The target is an outer-membrane lipoprotein carrier protein: MPKFQNSAYIAVMLISLFGFDLSIKATNDTFNINDYLNGINTLKAGFKQTIFSSSNEAIDYSEGLIWLKKPEQILWEFQRPNIKKIILNGENLSIYDANLNQLLIVPYTDQYQSSLASILINNNNLEAFYEIHSKINDGEFYTVTLFQKKNDSLFTKIEITISEMLIHKLKLWDSSGQSISIVLDNVKMNISLLDSSFKFIPPKGVDIFDQRK

The starting design is a 65-residue minibinder: MKILKKVSKFLSKKEKKLFKELEKQEEKYLKKMKESGNDSEKEIEKVELEFFEMFLYLRIFLPPN

The predicted pose of the binder on its target:
């Protein structure tokens, strides 16, 4: 009876370990977010953004268009309820607020290790600041989760959802427990975008606060 | 500028410098509103929220210390 009993236990043990290990390995090892992001040179999408309090209550809503062109060009065009533009042009970050009739210009240095721009552009710095986990959910989408390694980045947790090889959603948590949800639609990747799309000429009479000097 | 003051104690060193510049802009804007007579409590709260939102968007794009 020892041989039969040992064989049955070994078979059951191997099936259990095999099934568990295969599920974990297939989920964790098959997708690389850095390779995915490195394959995106341009992006244009509609967005809907919601800011949540630490108690998970919606406190702000915005929608509009996002434009991205490597290297380091982003236009975040808020259209509703308020008109705003956030422009990154590789040297400067500009924020235009139409309601305030103001333009703020800030230098954008190469210290962007943990910013949203660094994540979207991916200059191979993510693993320096985040522990990265990927999994496939129901065979339909990837969830990529980034956990802060040290208490020196703005976001403690970032979740990226990729459906049909397109970025669908980003969710970002800060250290206070507030979160930002960004849902993308009409995503177009690697289309031709002009550099002039990322230039902003303020309307005449805009109050300009230039912090570059 | 009550909203910006409430968040100032949770800021990094770089964030505090930028926050101070935003406070200067807010004060200048509110002063213009008072001089033009458009300084109801409701209008002041709207402006304070707009500047707070501007700061939040800056935090999204700027790294901490």
């Amino acid at each position: 009876m020892p041989k039969f009993q040992n064989s049955a236990y070994i078979a059951v043990m191997l099936i259990s370990l095999f099934g568990f290990d295969l599920s974990i390995k297939a989920t964790n090892d098959t997708f690389n977010i850095n390779d995915y992001l490195n394959g995106i040179n341009t992006l244009k999408a509609g967005f809907k953004q919601t800011i949540f309090s630490s108690s998970n209550e919606a406190i702000d809503y915005s929608e509009g268009l996002i434009w991205l062109k490597k290297p380091e060009q982003i236009l975040w065009e808020f259209q509703r309820p308020n008109i705003k533009k956030i422009i990154l042009n590789g040297e400067n970050l500009s924020i235009y607020d139409a309601n305030l009739n103001q333009l703020l210009i800030v230098p954008y240095t190469d210290q962007y290790q943990s910013s949203l721009a660094s994540i979207l552009i991916n200059n191979n710095n993510l693993e320096a600041f985040y522990e990265i986990h990927s999994k496939i959910n129901d065979g339909e989408f990837y969830t990529v989760t980034l956990f802060q390694k040290k208490n020196d980045s703005l976001f403690t947790k970032i979740e990226i959802t990729i459906s049909e090889m397109l970025i669908h959603k980003l969710k970002l948590w800060d250290s206070s427990g507030q979160s930002i949800s960004i849902v993308l639609d009409n995503v177009k990747m690697n289309i031709s975008l002009l550099d002039s799309s990322f230039k902003f000429i303020p309307p005449k009479g805009v109050d300009i606060f230039d912090q570059r000097k | 500028m009550k909203i910006l003051k409430k968040v100032s104690k949770f800021l990094s060193k770089k964030e505090k410098k930028l926050f101070k510049e935003l406070e200067k802009q807010e004060e200048k804007y509110l002063k213009k509103m008072k001089e033009s007579g458009n300084d109801s409590e409701k209008e002041i709260e709207k402006v304070e929220l707009e500047f707070f939102e501007m700061f939040l968007y800056l935090r999204i794009f700027l790294p901490p210390n």

The site centers on a largely hydrophobic stretch of target strands, including W76, F78, I86, L93 and I95, bordered by loops and short helices. The binder meets it mainly with helix 3 and the loop that follows. Nothing here was made or tested: structures and outcomes are all computed. Each design modifies the template, meaning the best design so far.

## Design 1: K14E

Problem: Is K14E, in helix 2, good or bad for binding?

Solution: Very good, the prediction says. Lysine only grazes target Q111, while glutamate packs against it and forms a hydrogen bond, plausibly securing this edge of the interface. This becomes the template.

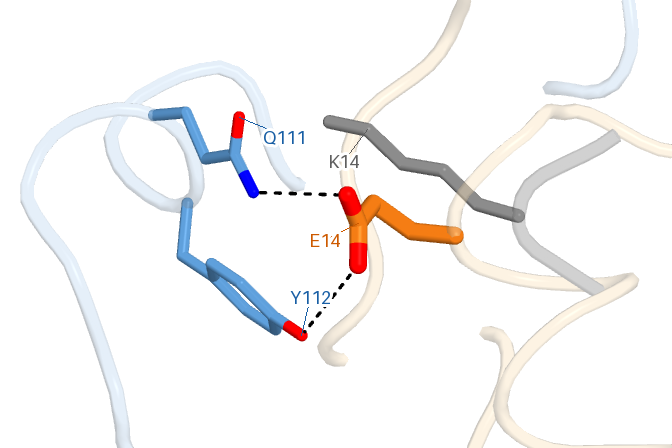
K14E near target Q111 and Y112, with the old side chain gray, the new one orange and target residues blue. Throughout, dashed lines are the polar contacts of just the one model drawn; the discussion ignores those that don't recur across predictions.

## Design 2: E21R+F51A+P63W

Problem: Would E21R+F51A+P63W bind better or worse than the template?

Solution: Much worse, as modelled. R21 hydrogen-bonds to target Q211, but A51 loses phenylalanine's contact with target L100, and W63 leaves target Q111 and Y112 for L154. The pose shifts, and no single replacement can be blamed.

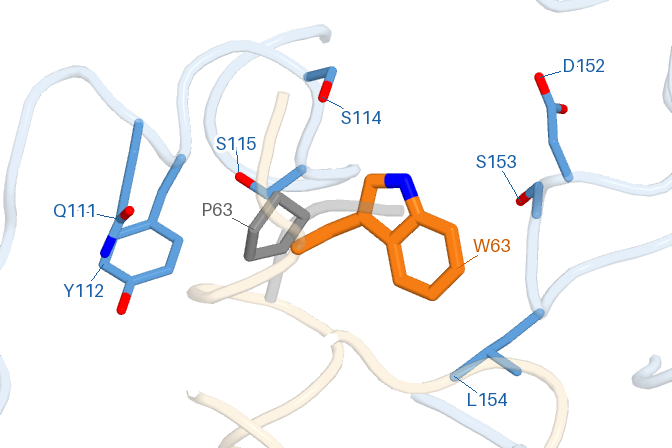
P63W with target Q111, Y112 and L154.

## Design 3: E53V

Problem: Does E53V, in helix 3, do anything to binding?

Solution: Yes, it sharply weakens predicted binding. Glutamate lies against target I51 and D60, despite sharing D60's charge. Valine removes that repulsion but hardly reaches I51, suggesting that reach matters more than charge.

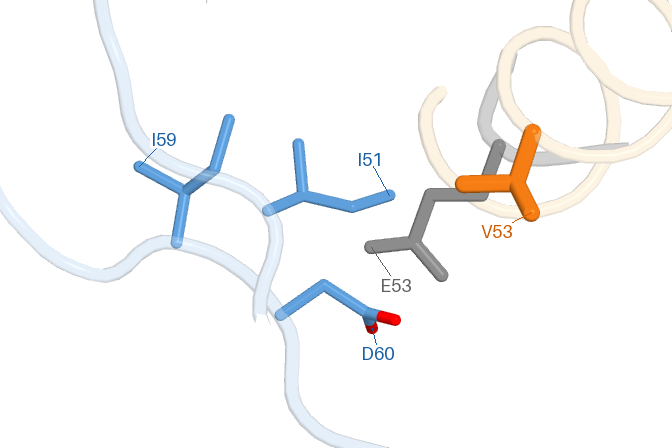
E53V with target I51, I59 and D60.

## Design 4: L62V

Problem: Does L62V, in the final loop, bind more tightly or more loosely?

Solution: Far more loosely, by prediction. Leucine rests on target Y112. Valine may be too short to do so, but the model cannot place this binder reliably, so that is a guess.

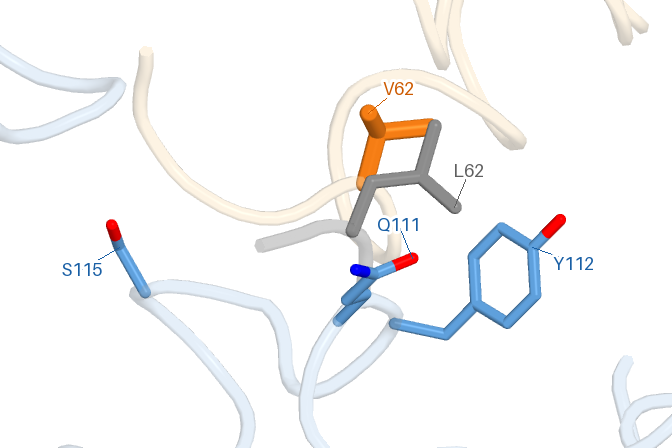
L62V with target Q111, Y112 and S115.

## Design 5: V7A

Problem: I need a binder at least as good as the template. Does V7A clear that bar?

Solution: No, it is predicted to fall short. This helix 1 valine only brushes target S176, and alanine makes no lasting contact. Binder E14 loses its bond to target Q111, but the local contacts explain little.

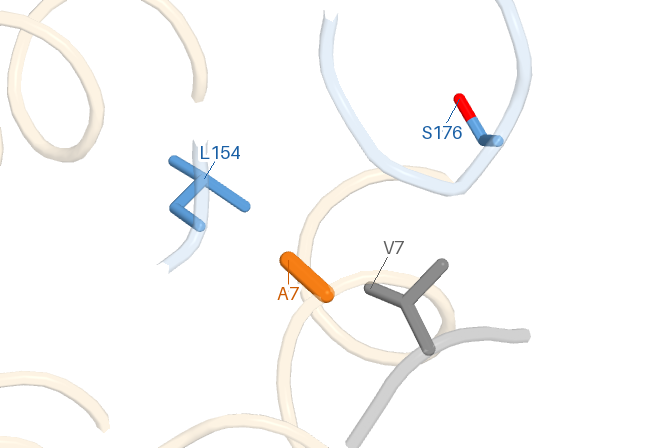
V7A with target L154 and S176.

## Design 6: Q25M

Problem: Is Q25M, in helix 2, good or bad for binding?

Solution: Good, according to the model. Glutamine packs against target F209. Methionine keeps that contact, adds target Q102 and L104, and makes a backbone hydrogen bond with Q102. A flexible, nonpolar chain seems to suit this patch. This is the new template.

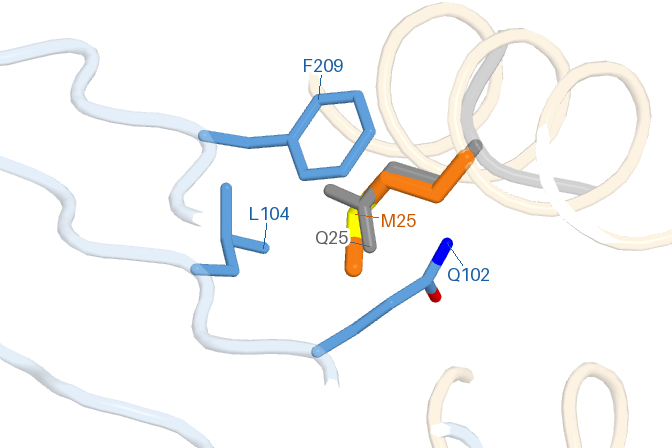
Q25M with target Q102, L104 and F209.

## Design 7: K5E+F51Y+L62F

Problem: Would K5E+F51Y+L62F bind better or worse than the template?

Solution: Better, as computed. Position 5 stays clear of the target. Y51 keeps its contact with target L100, and its hydroxyl allows a hydrogen bond to target Q102. F62 settles against target L93 and Y112, where leucine had only glancing contacts in this template. The credit cannot be divided, and all three carry forward.

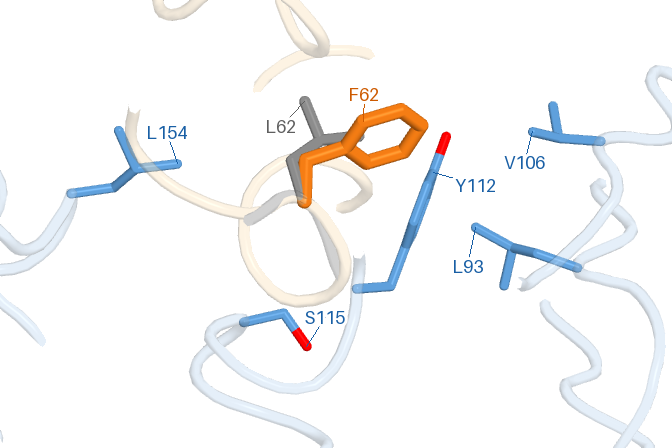
L62F with target L93, Y112 and L154.

## Design 8: E14K+M25F+Y51F

Problem: Does E14K+M25F+Y51F do anything to binding?

Solution: Yes, predicted binding drops steeply. K14 loses the hydrogen bonds to target Q111 and Y112, F25 loses target L104, and both F25 and F51 give up bonds with target Q102. Design 1 suggests that returning to lysine is part of the cost.

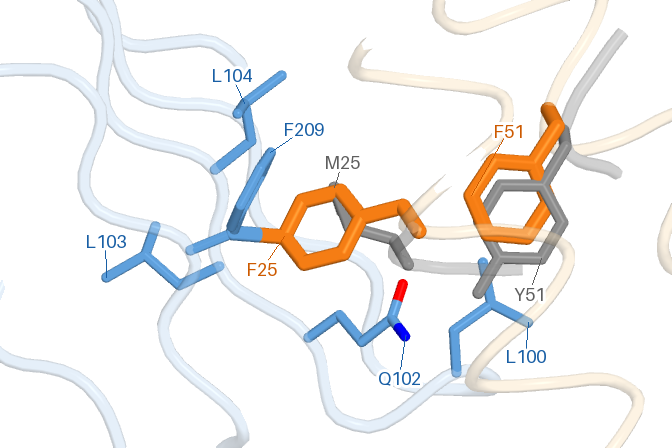
M25F+Y51F with target L100, Q102, L104 and F209.

## Design 9: P63Y

Problem: Does P63Y, in the final loop, bind more tightly or more loosely?

Solution: More loosely, the model says. Proline sits against target Q111 and Y112, whereas tyrosine moves to S153 and L154. Tryptophan strayed similarly in design 2, so large aromatics may not fit proline's place.

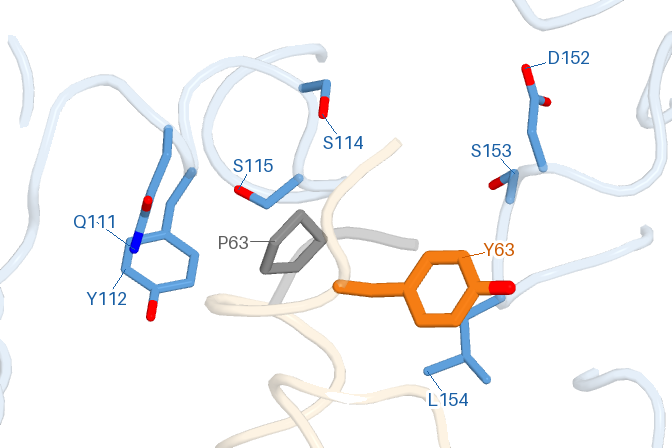
P63Y with target Q111, Y112, S153 and L154.

## Design 10: E53K

Problem: Does E53K at least equal the template?

Solution: Yes, it is predicted to roughly match it. Lysine touches target I51 and turns the repulsion with target D60 into a salt bridge, but now sits near positive target K84. These effects may cancel. Unlike valine, both long side chains reach D60. The template keeps E53.

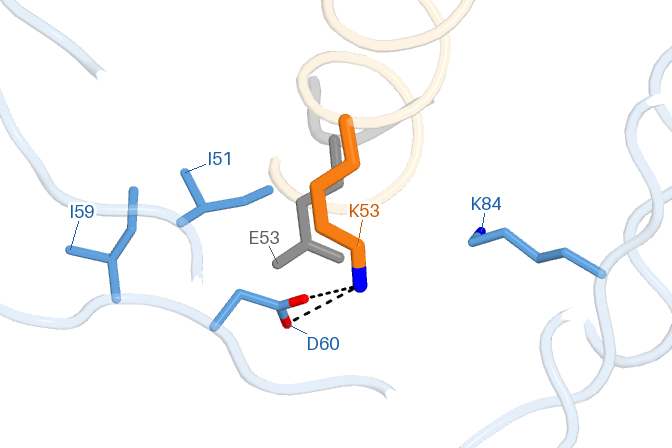
E53K with target I51, D60 and K84.

## Design 11: P64R

Problem: Is P64R, in the final loop, good or bad for binding?

Solution: Neither, by prediction. Proline contacts target S114 and D152 through L154. Arginine gives up L154 but adds a salt bridge to D152 and hydrogen bonds with target S114, Y130 and Q148. The cost of immobilizing a flexible chain may offset these gains. The template stays.

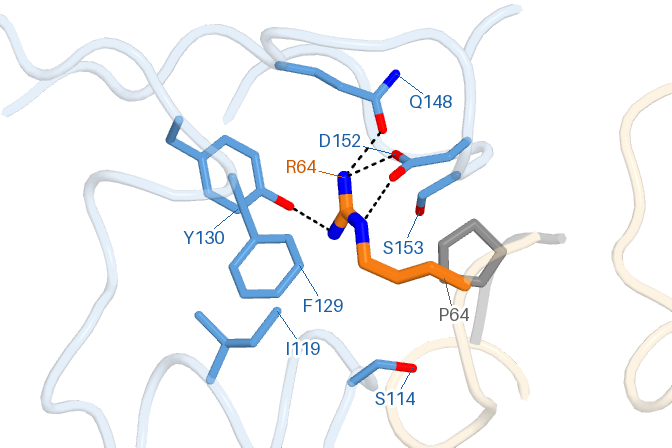
P64R with target S114, Y130, Q148 and D152.

## Design 12: L49F+F52Y+E53K

Problem: Would L49F+F52Y+E53K, all in helix 3, bind better or worse?

Solution: About the same, as modelled. F49 reaches target I59 and D60, where leucine had no stable contact. Y52 turns a faint touch on target Q178 into a hydrogen bond, and K53 again pairs with D60. The extra contacts bring no net gain, and the template stands.

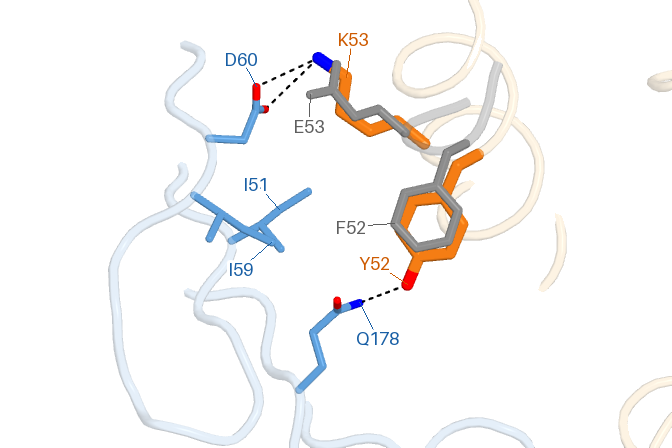
F52Y+E53K with target I51, I59, D60 and Q178.

## Design 13: S12L

Problem: Does S12L, in the loop before helix 2, do anything to binding?

Solution: Yes, it is expected to weaken it. Both side chains merely skim target L154, so the cause is unclear. Nearby binder E14 loses its bond to target Q111, perhaps because the loop is disturbed.

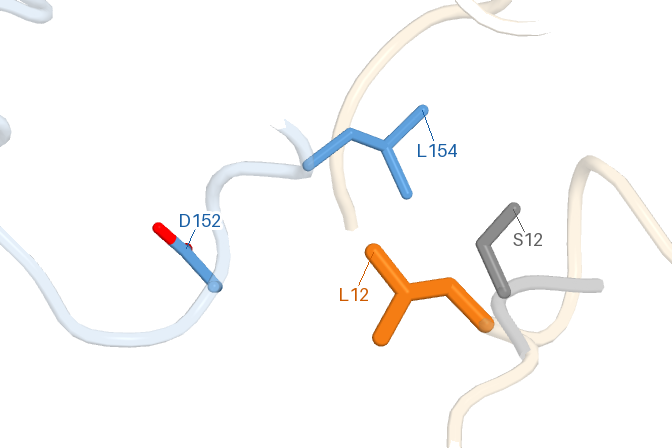
S12L with target D152 and L154.

## Design 14: F61Q

Problem: Does F61Q, in helix 3, bind more tightly or more loosely?

Solution: Much more loosely, in the prediction. Phenylalanine fills a pocket of target I74, W76, I86, L88, L93, Y108 and A117. Glutamine packs only against W76, and new hydrogen bonds with target Q49 and the A117 backbone apparently cannot replace that hydrophobic burial.

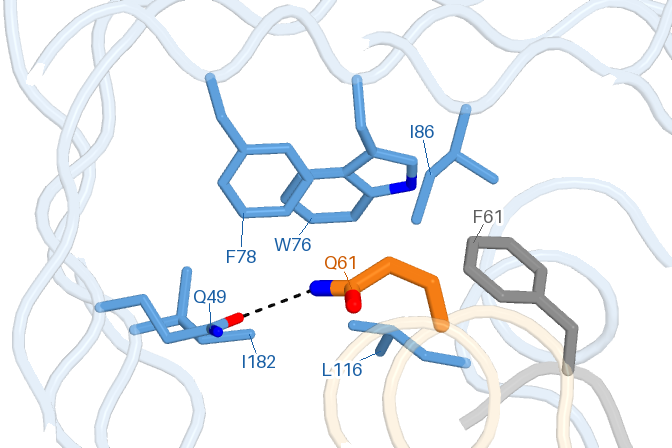
F61Q with target Q49, W76 and I86, the old binder laid onto the new pose.

## Design 15: L58W

Problem: Does L58W, in helix 3, at least equal the template?

Solution: No, its predicted binding falls far short. Leucine nestles against target I86 and I95, while tryptophan makes only slight contact with L93 and I95. The double ring is probably too bulky to seat here.

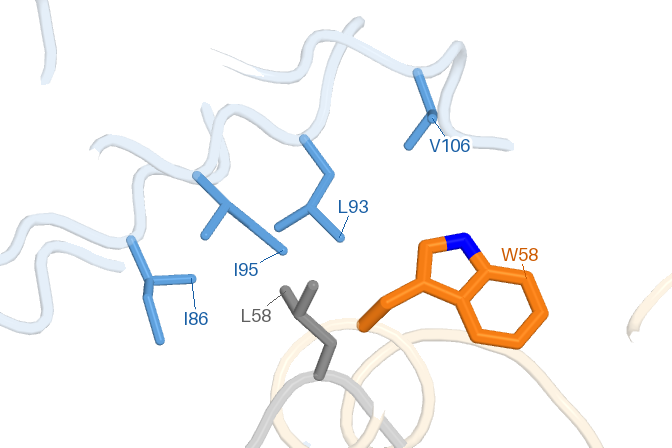
L58W with target I86, L93 and I95.

## Design 16: Y57H

Problem: Is Y57H, in helix 3, good or bad for binding?

Solution: Neither, as computed. Tyrosine packs against target Q49, I51, W76, F78 and I180 and hydrogen-bonds to D60. Histidine keeps F78 and the D60 bond, adding bonds to target S62 and K84 that seem to compensate for lost packing. The template keeps Y57.

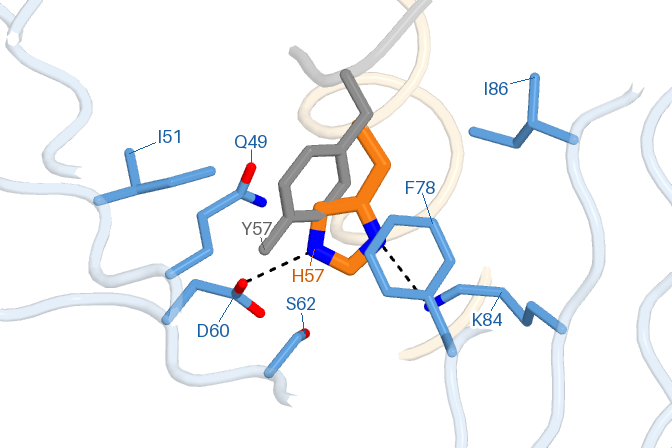
Y57H with target D60, S62, F78 and K84.

## Design 17: Y57W

Problem: Would Y57W bind better or worse than the template?

Solution: Worse, the model predicts. Tryptophan packs against target W76, F78 and I86 but loses Q49, I51 and I180. It also lacks the D60 hydrogen bond that tyrosine and histidine share, which may be the deciding difference.

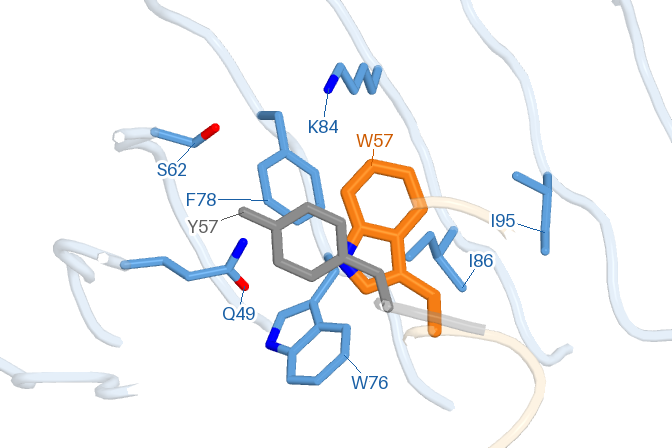
Y57W with target Q49, W76, F78 and I86.

## What the target wants

The best design is design 7, carrying K5E+K14E+Q25M+F51Y+L62F. Its modelled interface is confident, and it is predicted to bind far better than the start.

Its sequence is: MKILEKVSKFLSKEEKKLFKELEKMEEKYLKKMKESGNDSEKEIEKVELEYFEMFLYLRIFFPPN

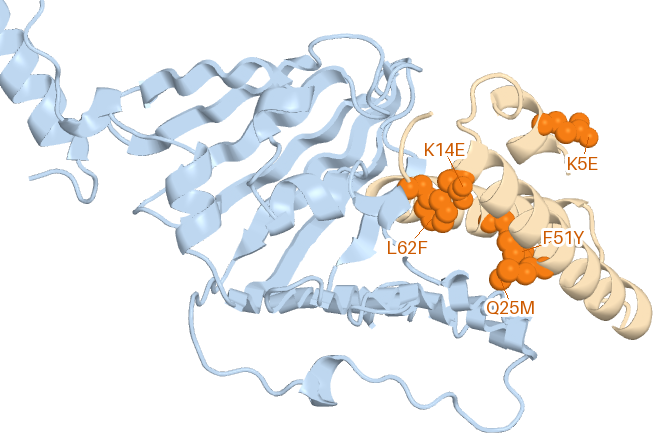
The final complex, with the target pale blue, the binder pale orange and side chains that differ from the start as orange spheres.

The predictions favor a well-fitted hydrophobic center: binder F61 in the deep pocket, I60 beside it, and a leucine-sized residue at 58. Position 57 suits a ring that can hydrogen-bond to target D60, either tyrosine or histidine. Position 53 suits a long side chain of either charge.

Around that center, they favor binder E14 facing target Q111 and Y112, M25 across target L104 and F209, and P63 against Q111 and Y112. Binder Y51 and F62 belong to the best combination, though neither was tried alone.

The models argue against glutamine at 61, valine at 53 or 62, tryptophan at 57 or 58, and large aromatics at 63. Binder V7 and S12 are best left alone despite their faint contacts, and extra contacts at 49, 52 and 64 bring no predicted gain.